# Fitting a minibinder to an archaeal K Homology domain

This site on an archaeal K Homology domain-containing protein posed a mixed chemical problem. Flexible, positively charged arginine and lysine side chains lay beside glycines, small polar residues and nonpolar patches, so a binder had to accommodate charge, exposed backbone and hydrocarbon close together.

Target sequence: MQEHIKVPQDRIGAIIGVDGKIKELLEKKSGAQISVDSESGTVVIDSKEGDPFKALKASDAIKAIARGFSPEKALKLLDSEDLILDMMDLSKITDTPSDLTRIKGRIIGRGGKTREIIESMTGAKISVYGKTISIIGDAEQIMTVRTALDMLIDGAPHGAVYGYLERRRREIKQSQFESIQ

Starting 70-residue minibinder: SEEEDFEEFKEELAEEFREALEKAPPEKYDDEYKDMLSFFDEVGDDLSDDQKERVKARLKEVYEEAKAAN

Computed backbone of the complex, before any changes:
């Protein structure tokens, strides 16, 4: 089973890593063979005799690095079956550069503060790269982040977004406590 | 249109910056200006060079107005 991923030229180095160590780690953790064509920007992932689910996770890790996640953050996808990569294409929401800039600005916030608050309150990790917003988290975290992002995109005041996140954090903590019992 | 969207974004950013300066003590105006420019550099990579120049000029105008008032 093979998958082909097109990666921006400025992200190829992060996928390979110093002395090829990131690529090597991806191969080790997944059992997949990973080939990088730096000239075309194409990464090929072949599960070979390995576990196809781990190969899919390696594919997601590569996609995450391609969309601006550090290799360290992206590799977490291979360490937990519950972590998922979710991607939103902003070009499907707006077709003007100025609206794209406004949306990215609302999501990142001055000093990165909005993104940091969302990450802190949910446990998810968020990357804004080009026209893509990417999220690493479990299903609950991703749903929460998506709702917060939709509110920001729709123009909701940041205070309303933070209020939602605080309520959601309390609800998730209560649910997790009850399910342990 | 793109030009209408751009003018709206530019003025919204300028107003956000003005409000930040109004809440900050004057000795922090340089820090606020640096932070706003850094923020714009981060989010504005899809804008044309002309649009980037116009935003930066507008932000400088707001900064100078706040300094002159103090």

All structures and binding changes were computational predictions, not laboratory measurements.

In the starting model, binder helix 1 lay along target Thr96 to Arg102, helix 2 met residues from Thr101 to Arg115, and the following loop reached Pro97, Leu100 and Lys104. Each variant was built on the best design so far, called the reference.

## Variant 1

Binder leucine 47, a loop residue resting against target Pro97, was changed to aspartate. What followed for predicted binding was severe impairment, and the start remained the reference. The variant could not be placed reliably on the target. A short, charged side chain was probably costly against the nonpolar proline ring.

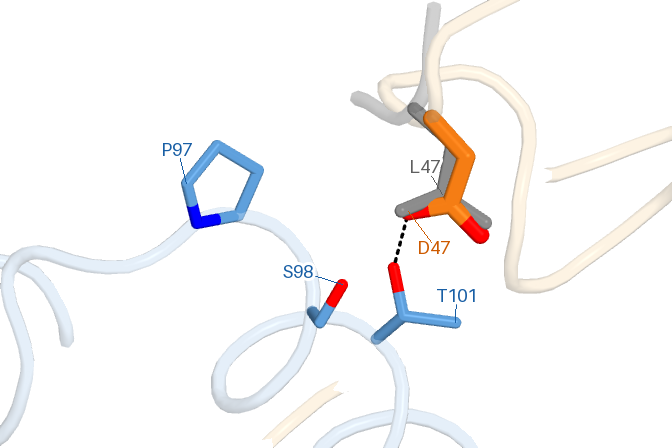
Binder leucine 47 (gray) to aspartate (orange), with target Pro97, Ser98 and Thr101 in blue. In every panel, a dashed line is a polar contact in that particular model; a bond that most other predictions lack is treated as absent in the text.

## Variant 2

In binder helix 1, phenylalanine 6, which grazed target Ser98, became serine. Predicted binding strength seemed level with the reference, which was kept. Ser6 made a backbone hydrogen bond with Ser98, and the aromatic ring had apparently contributed little.

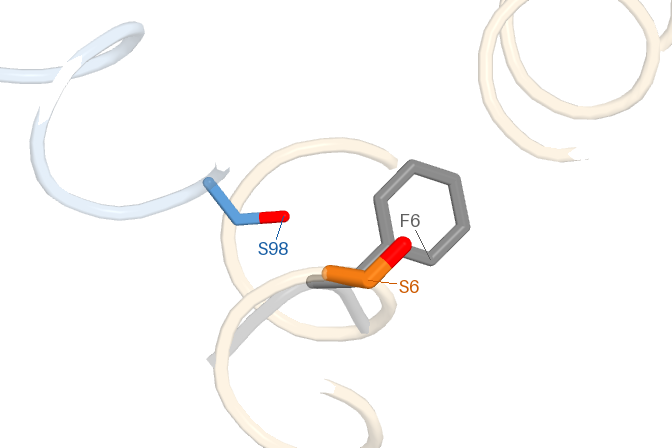
Binder phenylalanine 6 to serine, beside target Ser98.

## Variant 3

Binder alanine 20 to lysine came with leucine 47 to histidine. Ala20, in helix 1, had brushed target Arg110, while Leu47 lay against Pro97. Modelled affinity stood level with that of the reference, so neither was retained.

Lys20 found no lasting partner. His47 touched target Pro97 and Ser98 and hydrogen-bonded to Thr101, while binder Glu2 lost some contact nearby. Unlike aspartate, a largely neutral ring could plausibly stand in for leucine.

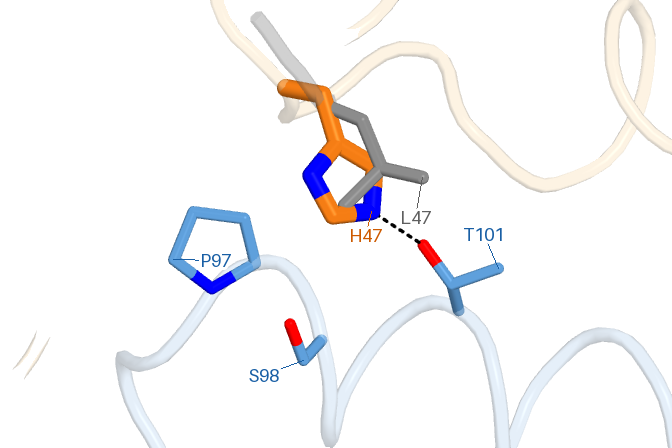
Binder leucine 47 to histidine, with target Pro97, Ser98 and Thr101.

## Variant 4

The binder substitutions were aspartate 35 to isoleucine in helix 2 and glycine 44 to serine in the loop. The old residues had just reached target Arg110 and Thr101, respectively. Against the reference, predicted binding was stronger, and both were carried forward.

Ile35 skimmed target Arg110 and Gly111, Ser44 stayed marginal to Thr101, and binder Asp46 gained contact with Pro97. Isoleucine may have suited the helix better, or serine may have steadied the loop, but their effects were not separated.

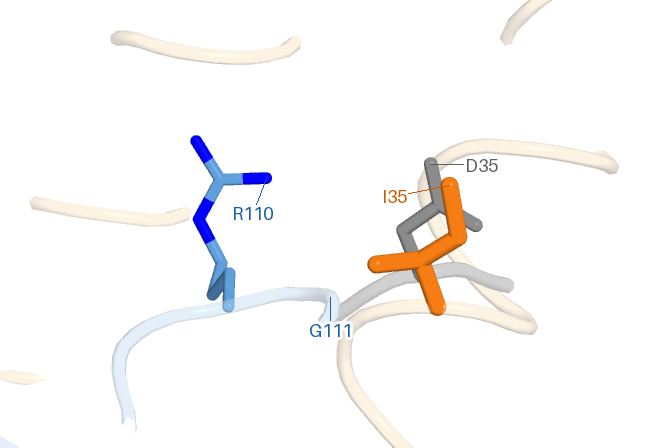
Binder aspartate 35 to isoleucine, near target Arg110 and Gly111.

## Variant 5

Binder valine 43, in helix 2 against target Thr101, Lys104 and Gly105, was changed to isoleucine. The predicted result was enhanced binding, making this the new reference. Ile43 kept the same partners, so its extra carbon probably filled the space beside the glycine more completely.

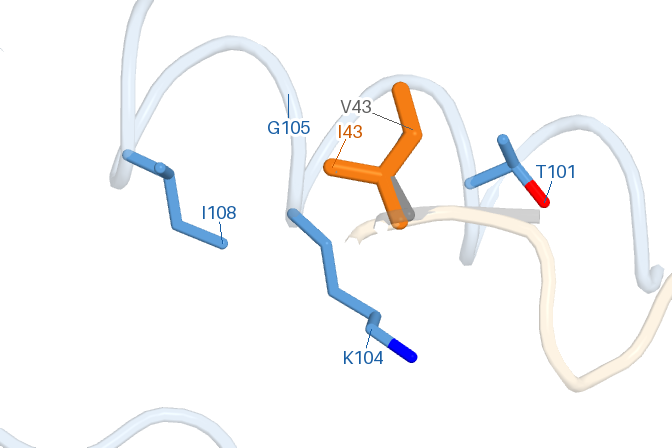
Binder valine 43 to isoleucine, among target Thr101, Lys104, Gly105 and Ile108.

## Variant 6

Binder glutamate 16, a helix 1 residue that formed a salt bridge with target Arg110 in the reference, became arginine. Computed binding strength seemed lower, and glutamate stayed. Arg16 held no consistent target contact, and binder Glu2, Phe39 and Leu47 also lost interactions. The charge reversal likely replaced attraction with repulsion.

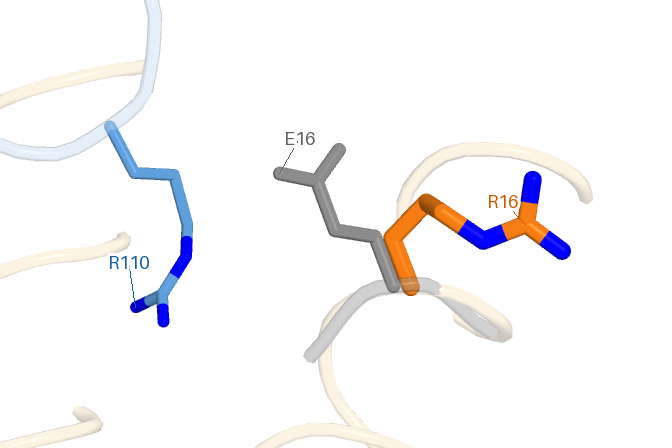
Binder glutamate 16 to arginine, with target Arg110.

## Variant 7

This variant combined binder isoleucine 35 to tyrosine, phenylalanine 39 to aspartate and aspartate 46 to tyrosine. In helix 2, Ile35 had leaned on target Arg110, and Phe39 had covered Gly105, Ile108, Gly109 and Arg110. The loop's Asp46 had touched target Pro97 and Leu100 and paired with Lys104.

Predicted affinity stood far below that of the reference, which was kept. No dependable bound arrangement emerged. Replacing a broad aromatic contact with a charge was a plausible cause, although either tyrosine could have contributed.

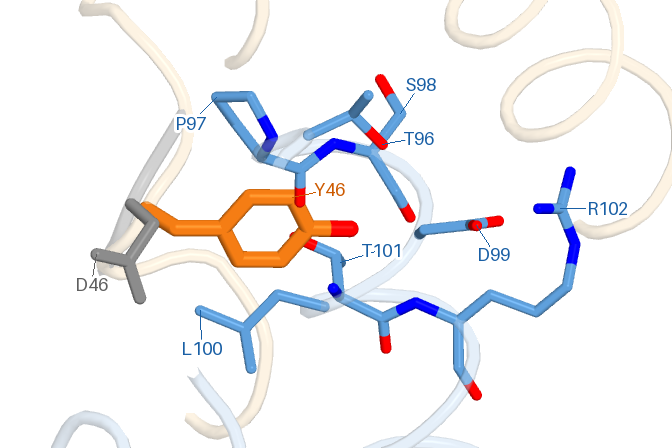
Binder aspartate 46 to tyrosine, overlaid on the earlier design's pose, with target Thr96 through Arg102.

## Variant 8

Binder glutamate 32, in helix 2 at the fringe of target Arg110, became tryptophan. Compared with the reference, modelled binding was much weaker, and the substitution was dropped. Trp32 settled against Arg110, while binder Phe39 lost contact with target Ile108. The bulky ring may have disturbed the seating of helix 2, though these contacts hardly explained so large a drop.

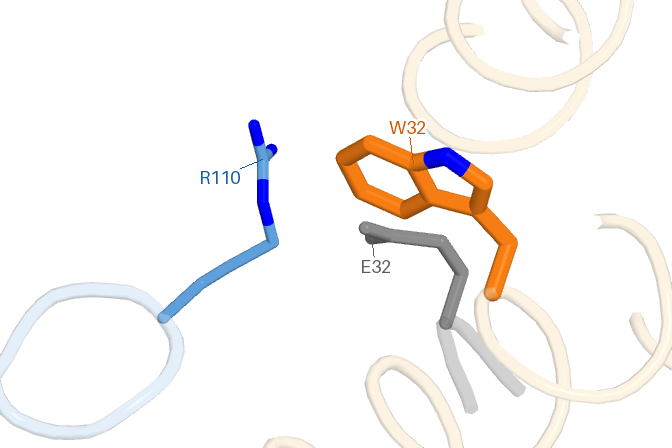
Binder glutamate 32 to tryptophan, beside target Arg110.

## Variant 9

Binder phenylalanine 39, lying across target Gly105, Ile108, Gly109 and Arg110, was changed to tyrosine. No net effect on binding was predicted, so phenylalanine remained. Tyr39 hydrogen-bonded to the Gly105 backbone and kept the other contacts except Ile108. The polar gain may have offset the lost packing.

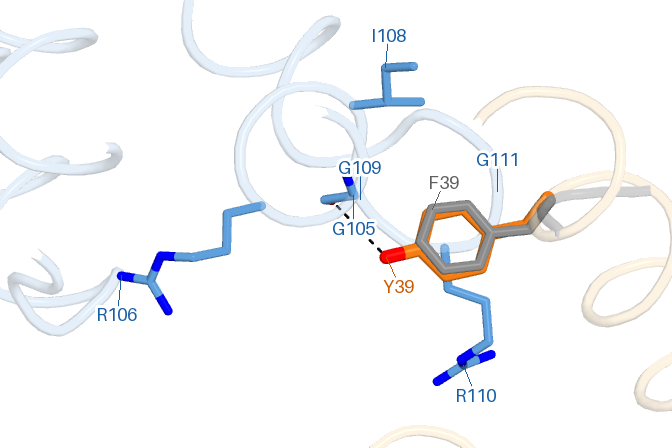
Binder phenylalanine 39 to tyrosine, with target Gly105, Ile108, Gly109 and Arg110.

## Variant 10

In binder helix 1, glutamate 2, which touched target Pro97 and hydrogen-bonded to Ser98, became aspartate. Expected binding strength seemed about that of the reference, which stayed. Asp2 retained both partners and reached target Thr96 and the Ser98 backbone, while binder Leu47 shifted from Pro97 to Ser98. This edge apparently accommodated either acid.

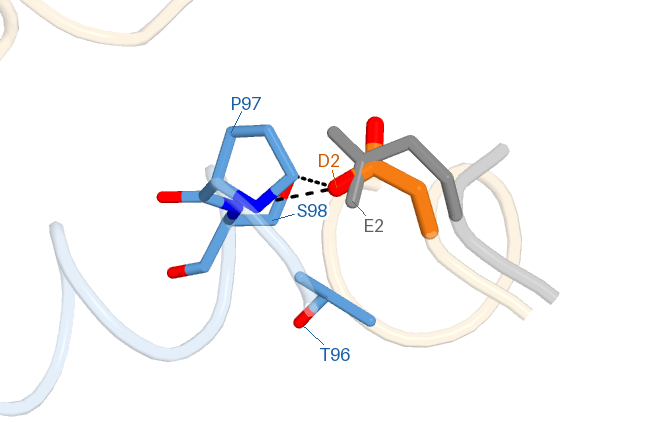
Binder glutamate 2 to aspartate, with target Thr96, Pro97 and Ser98.

## Variant 11

Binder phenylalanine 9 to leucine, aspartate 31 to glutamate and aspartate 46 to alanine came together. Phe9, in helix 1, had rested on target Thr101 and Arg102, while Asp31, in helix 2, had no regular partner. Asp46 had contacted target Pro97 and Leu100 and formed a salt bridge with Lys104. Predicted affinity stood above that of the reference, and all three were carried forward.

Leu9 added target Ser98 to the old contacts, Glu31 remained unengaged, and Ala46 kept only Pro97. Binder Glu2 and Leu47 lost contacts too. Leucine may have fitted better, but no substitution was isolated. The Asp46 salt bridge was evidently dispensable in this combination.

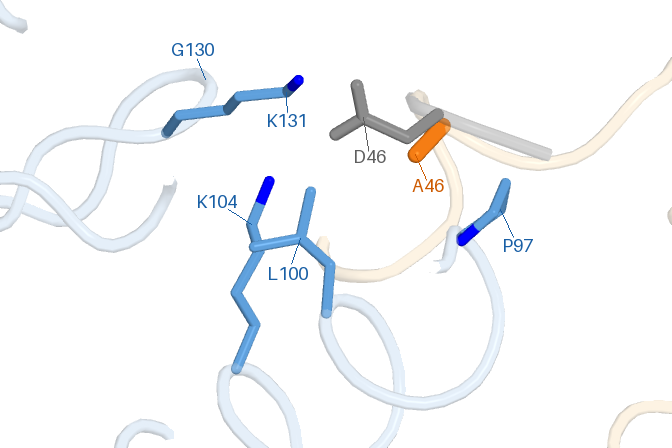
Binder aspartate 46 to alanine, with target Pro97, Leu100 and Lys104.

## Variant 12

Binder isoleucine 43, seated on target Thr101, Lys104 and Gly105, became histidine. Relative to the reference, computed binding was weaker, so isoleucine stayed. His43 met the same residues, while binder Leu47 lost target Pro97 and binder Glu2 regained contacts. A flat, polar ring probably fitted this spot less well than a branched hydrocarbon.

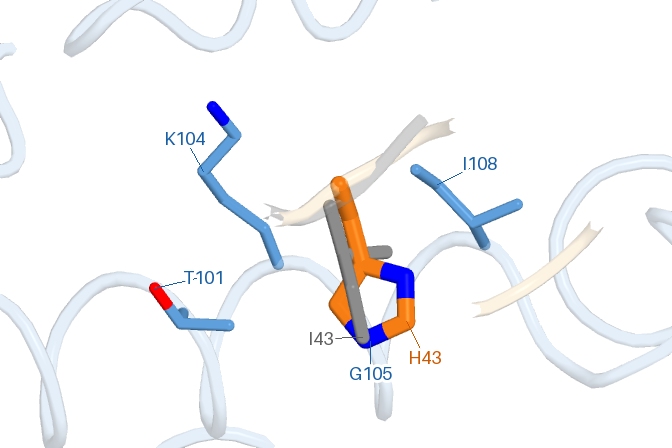
Binder isoleucine 43 to histidine, among target Thr101, Lys104, Gly105 and Ile108.

## Variant 13

Binder serine 44, a loop residue in faint contact with target Thr101, was changed to leucine. A large impairment of predicted binding followed, and serine was kept. Leu44 also only grazed Thr101, so the contacts offered no explanation. The loop may have needed a small residue to hold its shape.

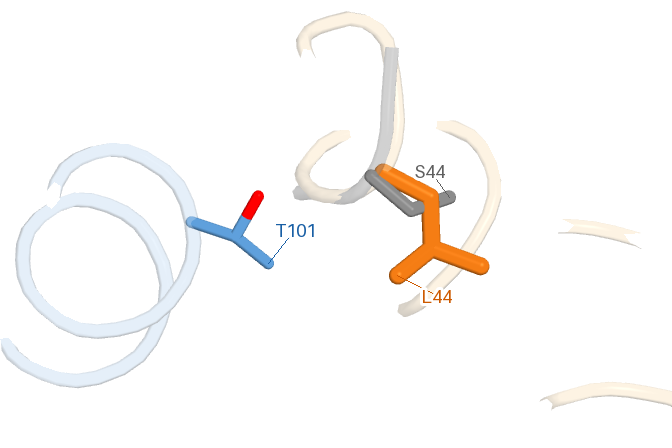
Binder serine 44 to leucine, near target Thr101.

## Variant 14

The binder substitutions were phenylalanine 6 to tryptophan, glutamate 8 to leucine and glutamate 42 to leucine. In helix 1, Phe6 and Glu8 had brushed target Ser98 and Arg102, respectively. Glu42, in helix 2, had touched target Ile108 and paired with Arg115. Modelled binding strength seemed far lower than for the reference, and none was retained.

Trp6 stayed peripheral, Leu8 had no stable contact, and Leu42 kept Ile108 without the salt bridge. Losing that bridge, along with negative charge near a basic surface, was a likely factor, though individual effects were unresolved.

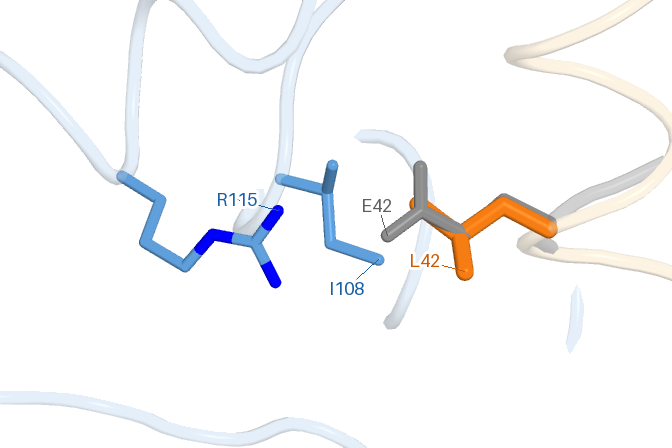
Binder glutamate 42 to leucine, with target Ile108 and Arg115.

## Variant 15

Binder glutamate 12, which formed a salt bridge from helix 1 to target Arg102, became histidine. Predicted affinity stood level with that of the reference, which was unchanged. His12 made no persistent contact, while binder Glu2 regained a hydrogen bond to target Ser98. The bridge may have been worth little, as is common when water competes for an ion pair.

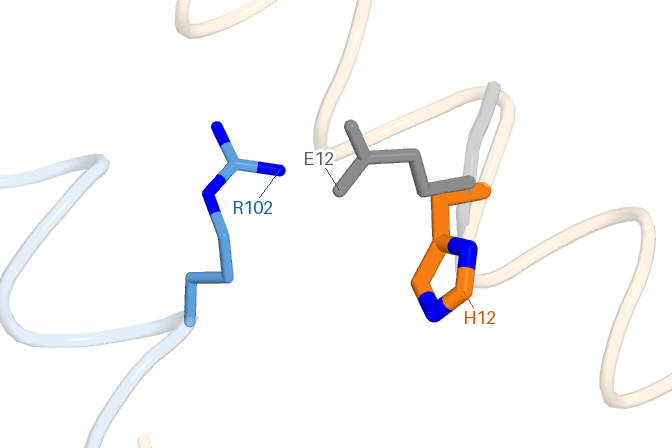
Binder glutamate 12 to histidine, beside target Arg102.

## Variant 16

This variant joined binder leucine 9 to phenylalanine, isoleucine 35 to glutamate and phenylalanine 39 to tryptophan. Leu9 had contacted target Ser98, Thr101 and Arg102, Ile35 had touched Arg110, and Phe39 had spanned Gly105 and Ile108 to Arg110. Against the reference, predicted binding was weaker, and the set was dropped.

Phe9 kept the same partners. Glu35 paired with target Arg110 and touched Gly111, while Trp39 hydrogen-bonded to the backbones of Gly105 and Gly109 but lost Ile108. The new polar bonds perhaps failed to repay the cost of shedding water and altering the packing, but no single substitution could be blamed.

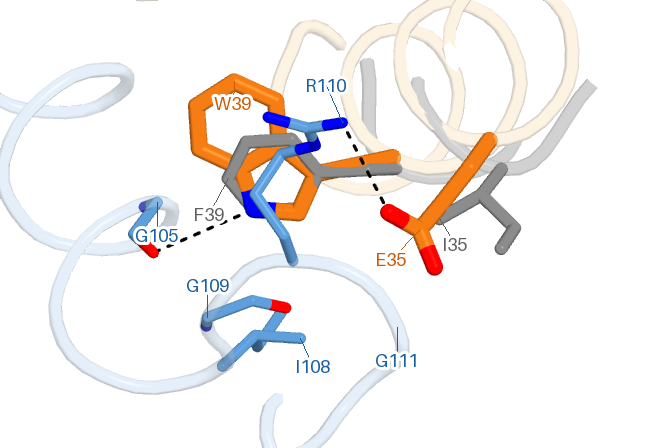
Binder phenylalanine 39 to tryptophan and isoleucine 35 to glutamate, with target Gly105 and Ile108 through Gly111.

## What the predictions favored

Variant 11 was best overall, with predicted binding far above the start. It carried Leu9, Glu31, Ile35, Ile43, Ser44 and Ala46, and its interface was modelled with confidence.

Final sequence: SEEEDFEELKEELAEEFREALEKAPPEKYDEEYKIMLSFFDEISDALSDDQKERVKARLKEVYEEAKAAN

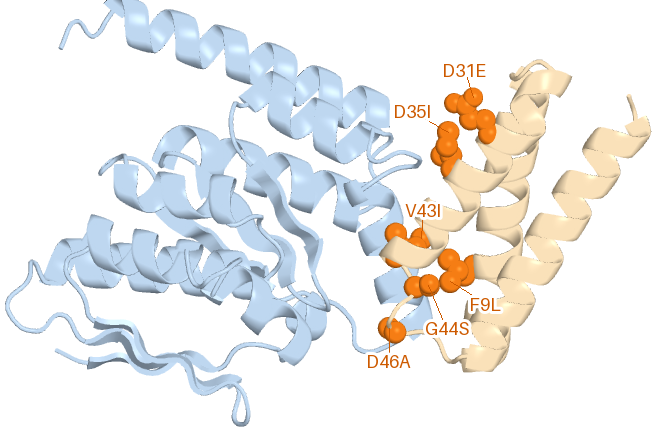
The final complex, with the target pale blue, the binder pale orange and side chains differing from the start as orange spheres.

The predictions favored a nonpolar centre with acidic flanks. Binder position 39 suited phenylalanine or tyrosine over target Gly105 and Gly109, and position 43 preferred isoleucine to valine or histidine. Leucine 47 covered target Pro97, with histidine apparently tolerated. Binder Leu9 met target Ser98, Thr101 and Arg102, while Ile35 and Met36 lay against Arg110. Support for Leu9, Ile35 and Ala46 came only from combined substitutions, and Met36 was never varied.

Around that centre, the best model paired binder Glu16 with target Arg110, Glu42 with Arg115, Asp45 with Lys104 and Glu12 with Arg102. Glu16 had the most direct support, Glu42 was changed only alongside others, Asp45 was untested, and Glu12 was replaceable.

The predictions disfavored aspartate at binder position 47, arginine at 16, tryptophan at 32 and leucine at 44. Added hydrogen bonds or salt bridges did not reliably improve predicted binding, whereas a slightly larger aliphatic side chain at position 43 did.